# Recognising a strand edge on an acyl-CoA thioesterase

The edge of a β-sheet poses a double chemical problem. Its backbone amides and carbonyls need precisely aligned partners to replace water, while the side chains beside them form a patchwork of polar and apolar surface. A 65-residue minibinder faced such a site on an acyl-CoA thioesterase from a Betaproteobacteria bacterium.

Target sequence: MNEPRCLAHVERIPIRWGDMDAMGHVNNTVYFRYMEQARISWFEKLVPEAEAWKHTGIVIVNAACHYKRPITYPGTVEVRLLVGGIGTSSVATFYELRVDADPEPWASGEAMVVFVSIATQRPMRIPDEMRARLANTSAP

Starting binder: SITVIIEVYPEFVDVLVDDGEGTIYEALIEKKVYDEAVKGKTDEEALKAVLRIMKEQWEKYFFNN

The predicted pose of the binder on its target:
């Protein structure tokens, strides 16, 4: 499938000493939290109207993180979030995790965002206004 | 080695798979889908059924959409 990926958001997250586990590296599950923060910040910027979220929520139904180089304290993770295919109720999101000024990603990931009705917790069609804003994502 | 962690909640099941080769996958499965898939199965059969659901869900969202 020909699905261009567009840079939608960049989040800079200071690495916390407590993110590390006994091996002296950021725990692998914490990478998902870095991705989550970037995703939340992105949606808050995209749809800042609290009323829009009163009846509509999002859940992540599938995610993956591909680890290339261990992240350690101290430092800053730059999470680059890209938007891919937009379905009826879903949005494919992709992530590059870069550390400090290094242009090579130290990890990458994917997450499938599904819009859900808060009342039923079932997938729902992306509201037209939100879809229009998602479709307009084309620049950093 | 492959590690699988399954956490069951009232409305959903969270499955995490570390493939031992530098990738972690996670899936959120509906509780009713999980319950039907594992009903009447041994622990080993249930695990295989859950992993198949996770793979099918991944294929649905990332390869067909």
């Amino acid at each position: 499938m020909n699905e261009p990926r567009c840079l939608a958001h960049v989040e800079r997250i200071p690495i916390r000493w407590g993110d590390m586990d006994a091996m002296g590296h950021v725990n692998n599950t914490v990478y998902f939290r870095y991705m989550e923060q970037a995703r939340i910040s992105w949606f808050e910027k995209l749809v800042p109207e609290a009323e829009a979220w009163k009846h509509t929520g999002i859940v992540i139904v599938n995610a993956a993180c591909h680890y290339k180089r261990p992240i350690t304290y101290p430092g800053t993770v730059e999470v680059r979030l890209l938007v891919g295919g937009i379905g009826t109720s879903s949005v494919a999101t992709f992530y590059e995790l870069r550390v400090d000024a290094d242009p090579e990603p130290w990890a990458s990931g994917e997450a499938m965002v599904v819009f859900v009705s808060i009342a039923t917790q079932r997938p729902m069609r992306i509201p037209d206004e939100m879809r229009a804003r998602l479709a307009n994502t084309s620049a950093p | 080695s492959i590690t699988v962690i399954i956490e069951v909640y009232p409305e959903f099941v969270d499955v995490l798979v570390d493939d031992g080769e530098g990738t972690i996958y996670e899936a959120l499965i509906e509780k009713k889908v999980y319950d039907e898939a594992v009903k009447g199965k041994t622990d080993e059969e249930a695990l295989k059924a859950v992993l198949r659901i996770m793979k099918e869900q991944w294929e649905k969202y990332f390869f067909n959409n």

All structures and binding changes came from a computational assessment of predicted interfaces, and none was measured. Each mutant was compared with the parent sequence, meaning the best design up to that point.

## The paired strands

In the starting complex, the binder's third strand and preceding loop ran along the target's edge. Binder Gly22, Ile24, Glu26 and Leu28 made backbone hydrogen bonds with target Tyr67, Cys65, Ala63 and Val61, respectively. The binder's second helix laid Gln57, Trp58, Tyr61 and Phe62 on the adjoining sheet.

The Y25H + L28K mutant was predicted to bind the target far worse. In the parent, binder Tyr25 had rested on target Ala64, and binder Leu28 on target Val61. The mutant could not be placed reliably. More polar side chains may have suited these apolar partners poorly, although the two effects were not separated.

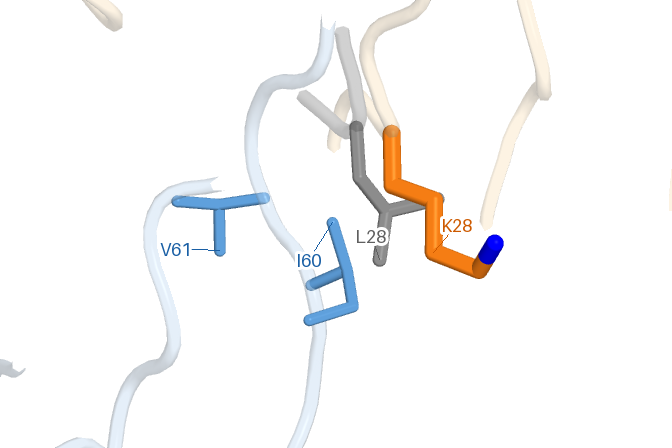
The L28K substitution, with the old side chain in gray, the new one in orange and target Ile60 and Val61 in blue. Throughout, dashed lines are the polar contacts of just the one model drawn; a bond that most other predictions lack is treated as absent in the text.

For I24T + A27V + Q57R, the computed result was a loss of binding. Binder Ile24 had nestled against target Asn28, Phe32 and Tyr67; threonine gave up Asn28 and hydrogen-bonded to Tyr67. Binder Val27 gained packing against target Asn62. Binder Arg57 still bonded to Asn62 but lacked glutamine's bond to the target Val61 backbone, and binder Tyr61 left target Val114. The new contacts apparently did not repay those lost.

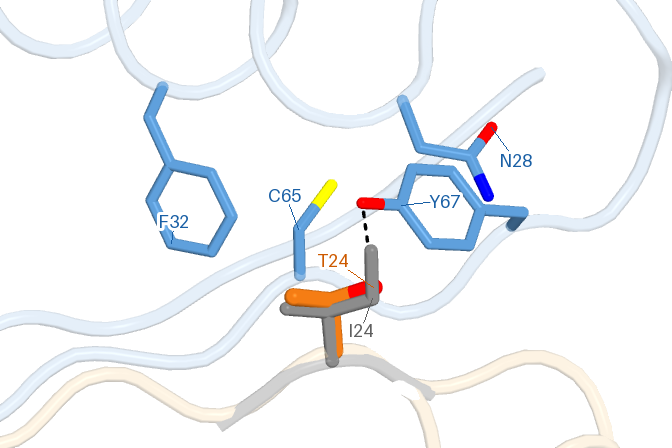
I24T beside target Asn28, Phe32, Cys65 and Tyr67.

According to the model, L16F + A27G likely diminished binding greatly. Binder Leu16, on the second strand, had no lasting target contact, and Ala27 only grazed target Val61 and Asn62, so lost contacts did not explain why no dependable complex emerged. A flexible glycine or a bulky phenylalanine may have disturbed the binder's own sheet.

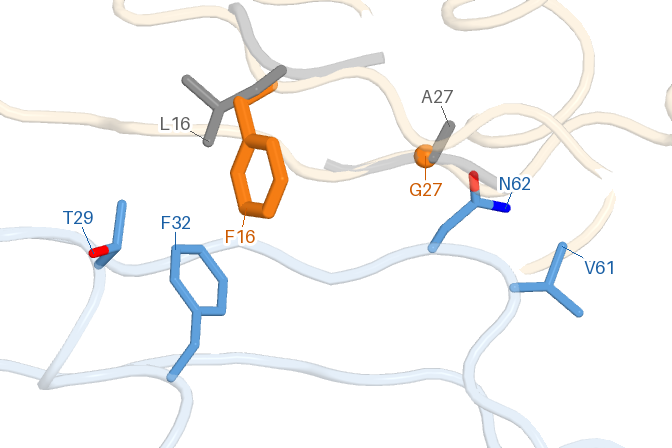
A27G and L16F with target Thr29, Phe32, Val61 and Asn62.

The D43N + M54R + Q57R mutant was expected to bind far worse. Of these positions on the binder's second helix, Asp43 had no regular partner, Met54 brushed target Asn62, and Gln57 hydrogen-bonded to target Val61 and Asn62. The mutant's placement was uncertain. Removing an acid and adding arginines a turn apart made the helix more positive, which was one possible cause.

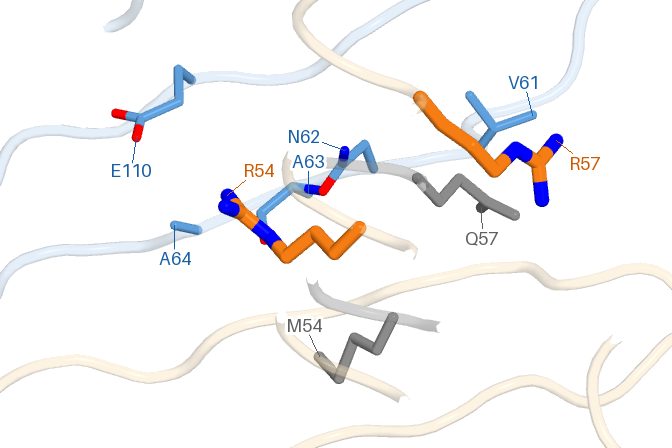
M54R and Q57R with target Val61 to Ala64 and Glu110.

Modelled binding for I24F + Q57L showed a large loss relative to the parent sequence, and no convincing arrangement was found. An aromatic ring may have been too large for the place binder Ile24 occupied beside target Phe32 and Tyr67. Leucine also could not reproduce the side-chain hydrogen bonds of binder Gln57, so the blame remained undivided.

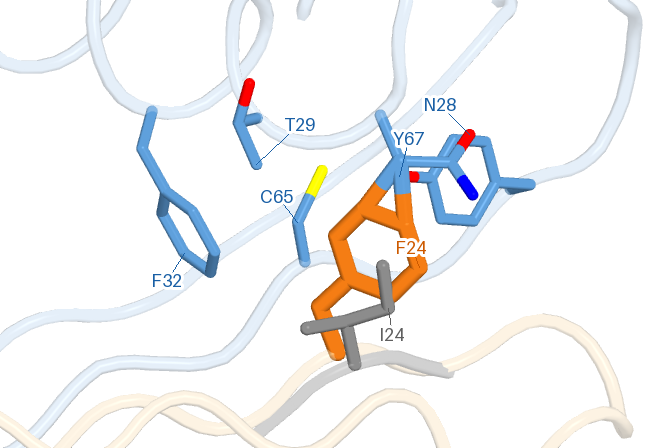
I24F among target Asn28, Thr29, Phe32, Cys65 and Tyr67.

## The helix and the face of the sheet

The model indicated that Q57N + W58G + F62V likely weakened binding severely. Binder Trp58 had covered target Asn62, Ala63 and Ala64, while binder Phe62 lay against target Glu110, Ala111 and Met112. With three side chains shortened, the binder found no settled position. Lost surface and glycine's poor helix-forming tendency were both plausible reasons.

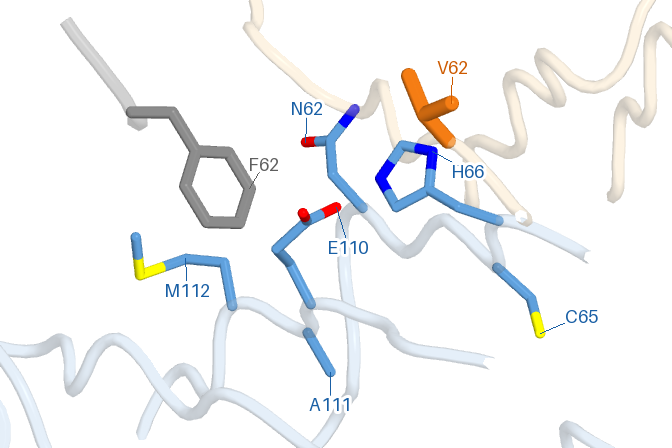
F62V, overlaid on the parent's pose, with target Asn62, Glu110, Ala111 and Met112.

The E26I + W58G + N65Q mutant was predicted to bind far worse. Binder Glu26 had paired with target Ala63 through its backbone, and the terminal Asn65 had hydrogen-bonded to target Ser90. No trustworthy new contacts could be read. Glycine in place of binder Trp58, shared with the previous mutant, was a reasonable suspect but was never tested alone.

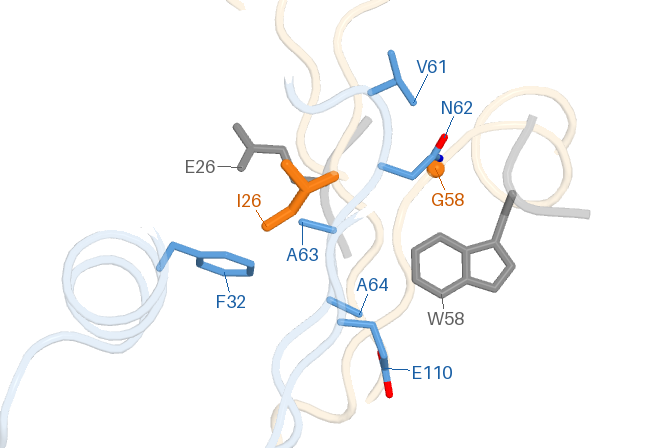
E26I and W58G, overlaid on the parent's pose, with target Phe32, Asn62, Ala63 and Glu110.

For E11R + E26I + W58H, the computed result was a gain in binding over the parent sequence. Binder Ile26 kept the backbone bond to target Ala63 and added apolar contact with target Phe32, using a β-branched side chain well suited to a strand. Binder His58 gave up tryptophan's contact with target Asn62, retained Ala63 and Ala64, and reached Glu110 with a hydrogen bond.

Either change could have outweighed the apparent costs. Arg11, in a previously unengaged binder loop position, came near the like charge of target Arg122, and binder Gln57 lost its bond to target Val61. Binder Tyr61 meanwhile exchanged target Val114 for Asn62. All three substitutions were carried forward in the new parent sequence.

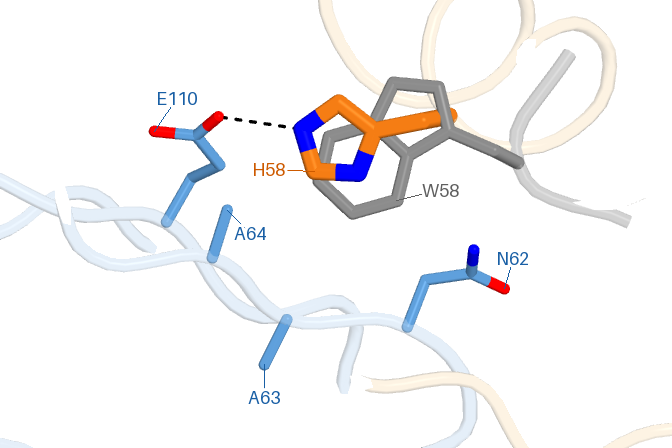
W58H beside target Asn62, Ala63, Ala64 and Glu110.

By the model's account, Q57R + F62V likely reduced binding sharply. In the new parent, binder Gln57 bonded to target Asn62, and binder Phe62 spanned target Asn62, Ala92, Phe94, Glu110, Ala111 and Met112. The mutant gave no reliable complex. Valine was probably too small for that broad patch, though the arginine's share was unresolved here.

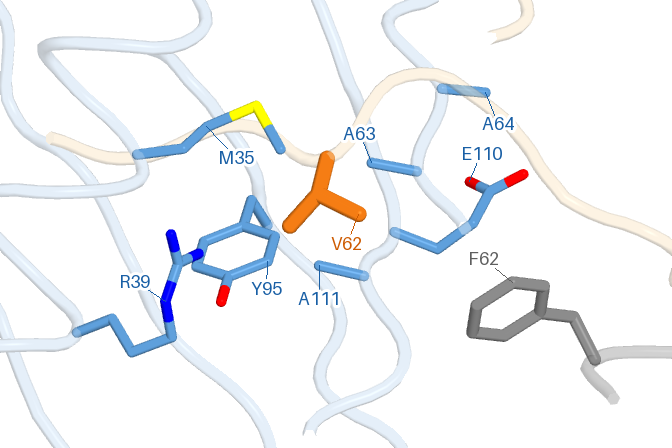
F62V, overlaid on the parent's pose, with target Ala63, Ala64, Glu110 and Ala111.

## The third strand and the flanking loops

The I24T + M54R mutant was expected to bind far worse. Binder Thr24 again traded packing against target Asn28 for a hydrogen bond to Tyr67, while binder Arg54, like methionine, only skimmed target Asn62. The whole binder shifted, breaking the bonds from its Gln57 to target Asn62 and its His58 to target Glu110; His58 also left target Ala64. New contacts from binder Tyr9 and Tyr61 to target Gln121 and Val114, respectively, seemed poor compensation.

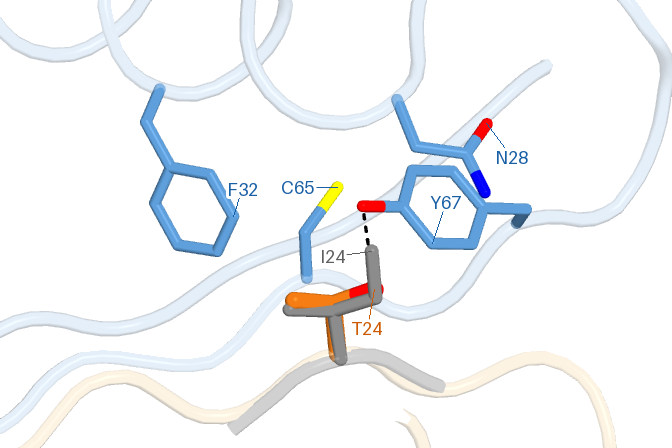
I24T with target Asn28, Phe32, Cys65 and Tyr67.

Predicted binding for G22A + Y25F + F63P fell far below that of the parent sequence. Binder Gly22 had paired with target Tyr67, binder Tyr25 lay on target Ala64, and binder Phe63 lightly met target Arg5 and Glu110. The mutant's contacts could not be established. Alanine and proline both restrict the backbone and may have strained their loops, but the missing tyrosine hydroxyl could also have mattered.

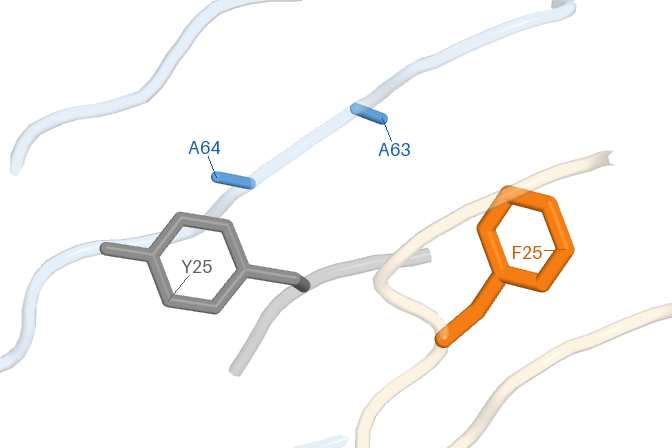
Y25F, overlaid on the parent's pose, with target Ala63 and Ala64.

The model suggested that I24N + Y25F + M54L likely impaired binding greatly, and it offered no secure placement. Leucine at binder position 54 altered only a marginal contact, and Phe25 preserved the ring that had met target Ala64. The most drastic chemical change was polar asparagine where binder Ile24 had lain against the target's aromatic rings, although Y25F had now appeared in two large losses.

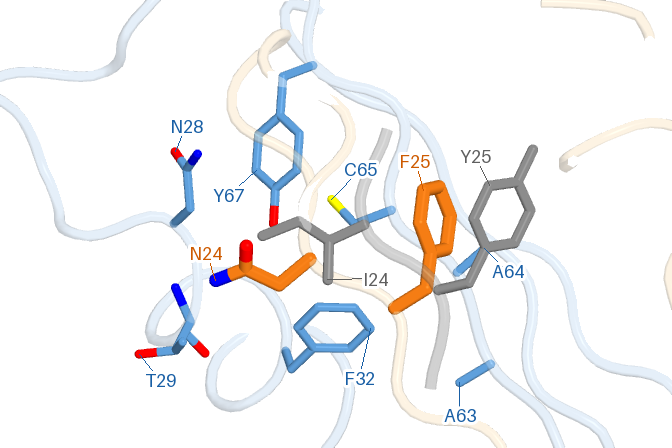
I24N and Y25F, overlaid on the parent's pose, with target Asn28, Phe32, Ala64 and Tyr67.

The I24T + A27V mutant was predicted to bind worse. Binder Thr24 kept its backbone pairing and bonded to target Tyr67 but lost Asn28, while binder Val27 pressed on target Asn62, which alanine had scarcely reached. Every mutant containing Thr24 had lost ground, suggesting that a hydroxyl was a poor exchange for apolar bulk here, though it always came with other substitutions.

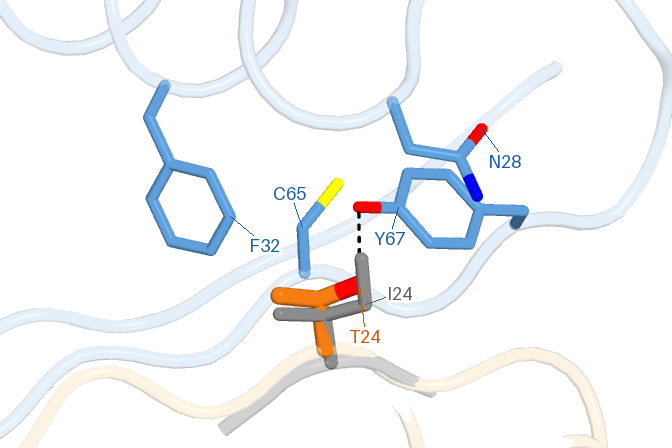
I24T near target Asn28, Phe32, Cys65 and Tyr67.

For Q57R + N64P, modelled binding showed a gain over the parent sequence. The contacts did not explain it. Binder Arg57 lost glutamine's hydrogen bond to target Asn62, binder His58 lost contact with target Ala64, and binder Pro64, like the asparagine before it, merely brushed the target's N-terminus. Proline may have usefully stiffened the binder's tail, but neither substitution was isolated. Both entered the parent sequence, showing that Arg57 could be accommodated despite its presence in earlier losses.

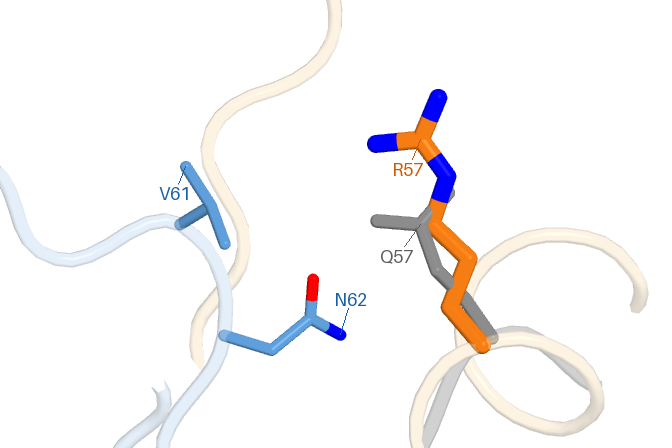
Q57R beside target Val61 and Asn62.

## The end of the helix and its neighbours

According to the model, L16T + M54R + F62V likely diminished binding greatly. Binder position 16 remained without a regular partner, and position 54 still only grazed target Asn62. The visible change was at binder position 62, where valine retained target Glu110 but lost Asn62, Ala92, Phe94, Ala111 and Met112. Uncovering this largely apolar patch was the simplest explanation, although Arg54 had also accompanied large losses before.

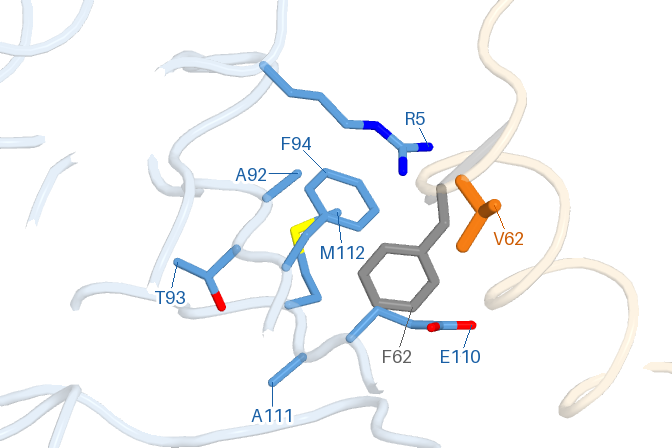
F62V with target Ala92, Phe94, Glu110, Ala111 and Met112.

The T23A + Y61W + F63L mutant was expected to bind far worse, and its position on the target was unresolved. Alanine removed the hydroxyl of binder Thr23, a residue that had hydrogen-bonded to and rested against target His66. Tryptophan may have crowded the seat of binder Tyr61 on target Val61, Asn62 and Met112. Binder Phe63 had made only glancing contact with target Arg5.

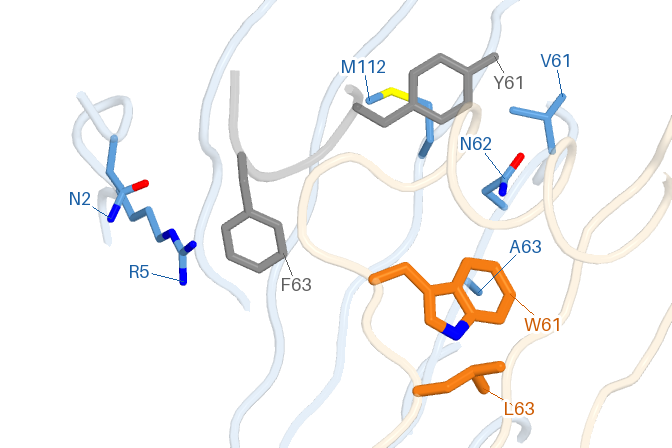
Y61W and F63L, overlaid on the parent's pose, with target Arg5, Val61, Asn62 and Met112.

For R57S + N65K, the computed result was a loss of binding. Binder Ser57, like arginine, hardly reached target Asn62, and binder Lys65 lost a faint contact with target Met1. Elsewhere, binder Arg11 met target Gln121, while binder Thr23 no longer lay against target His66. These small changes offered no clear cause, though serine's weaker preference for helices may have contributed.

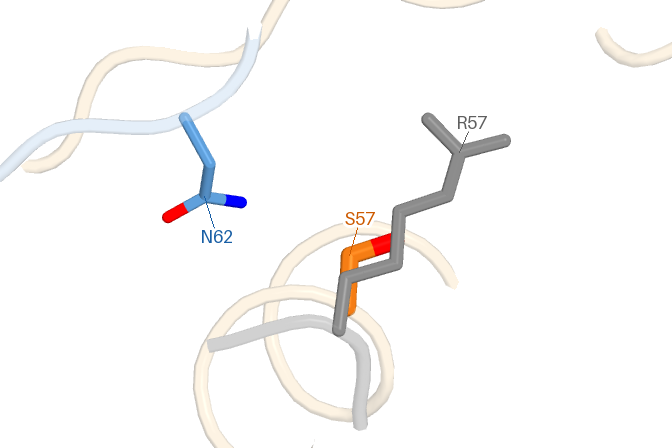
R57S beside target Asn62.

The model indicated that I26V + F62Y likely weakened binding severely. Yet binder Val26 kept isoleucine's contacts with target Phe32 and Ala63. Binder Tyr62 kept most of phenylalanine's packing and added hydrogen bonds to target Asn62 and the Met112 backbone. Stripping water from the hydroxyl may have cost more than those bonds returned, or the shorter valine may have fitted less snugly. Additional hydrogen bonds did not guarantee a better prediction.

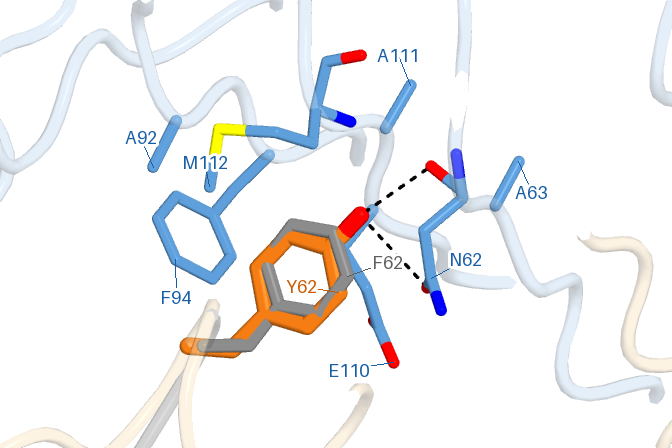
F62Y among target Asn62, Ala92, Phe94, Glu110 and Met112.

The I26M + H58Q mutant was predicted to bind far worse, with no dependable bound arrangement. Flexible methionine replaced the branched binder Ile26 that had met target Phe32 and Ala63, and glutamine replaced the binder histidine that had both lain against and bonded to target Glu110. Each substitution roughly preserved polarity, so shape and rigidity probably mattered at one or both positions.

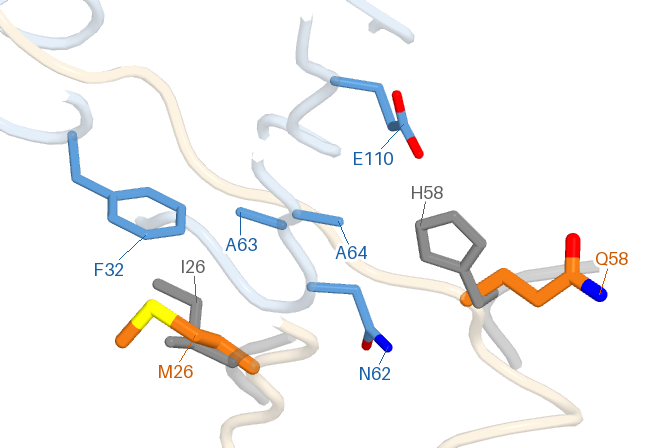
I26M and H58Q, overlaid on the parent's pose, with target Phe32, Ala63 and Glu110.

## The interface as a whole

The best design carried E11R + E26I + Q57R + W58H + N64P. Its interface was modelled with confidence, and it was predicted to bind far better than the starting binder.

Final binder: SITVIIEVYPRFVDVLVDDGEGTIYIALIEKKVYDEAVKGKTDEEALKAVLRIMKERHEKYFFPN

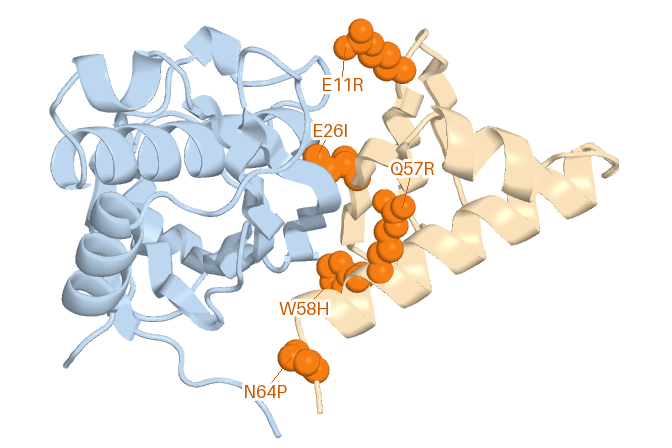
The final complex, with the target in pale blue, the binder in pale orange and side chains that differ from the start as orange spheres.

The predictions favored a binder whose positions 22, 24, 26 and 28 paired with the target backbone from Tyr67 to Val61. Along this strand, they favored isoleucines at 24 and 26 against target Phe32, with Thr23 beside target His66, Tyr25 over target Ala64 and Leu28 on target Val61. On the binder's helix, the preferred combination was a hydrogen-bonding histidine at 58 for target Glu110, tyrosine at 61 over target Val61 and Met112, and phenylalanine at 62 across target Ala92, Phe94 and Met112. A hydrogen bond from binder position 57 was dispensable.

The predictions disfavored mutants with polar or aromatic residues at binder position 24, glycine at 27 or 58, arginine at 54, or valine or tyrosine at 62. Because substitutions always came in groups, these preferences remained inferences. Together they pointed to intact strand pairing and closely fitted apolar side chains, with no packing surrendered merely to add a hydrogen bond.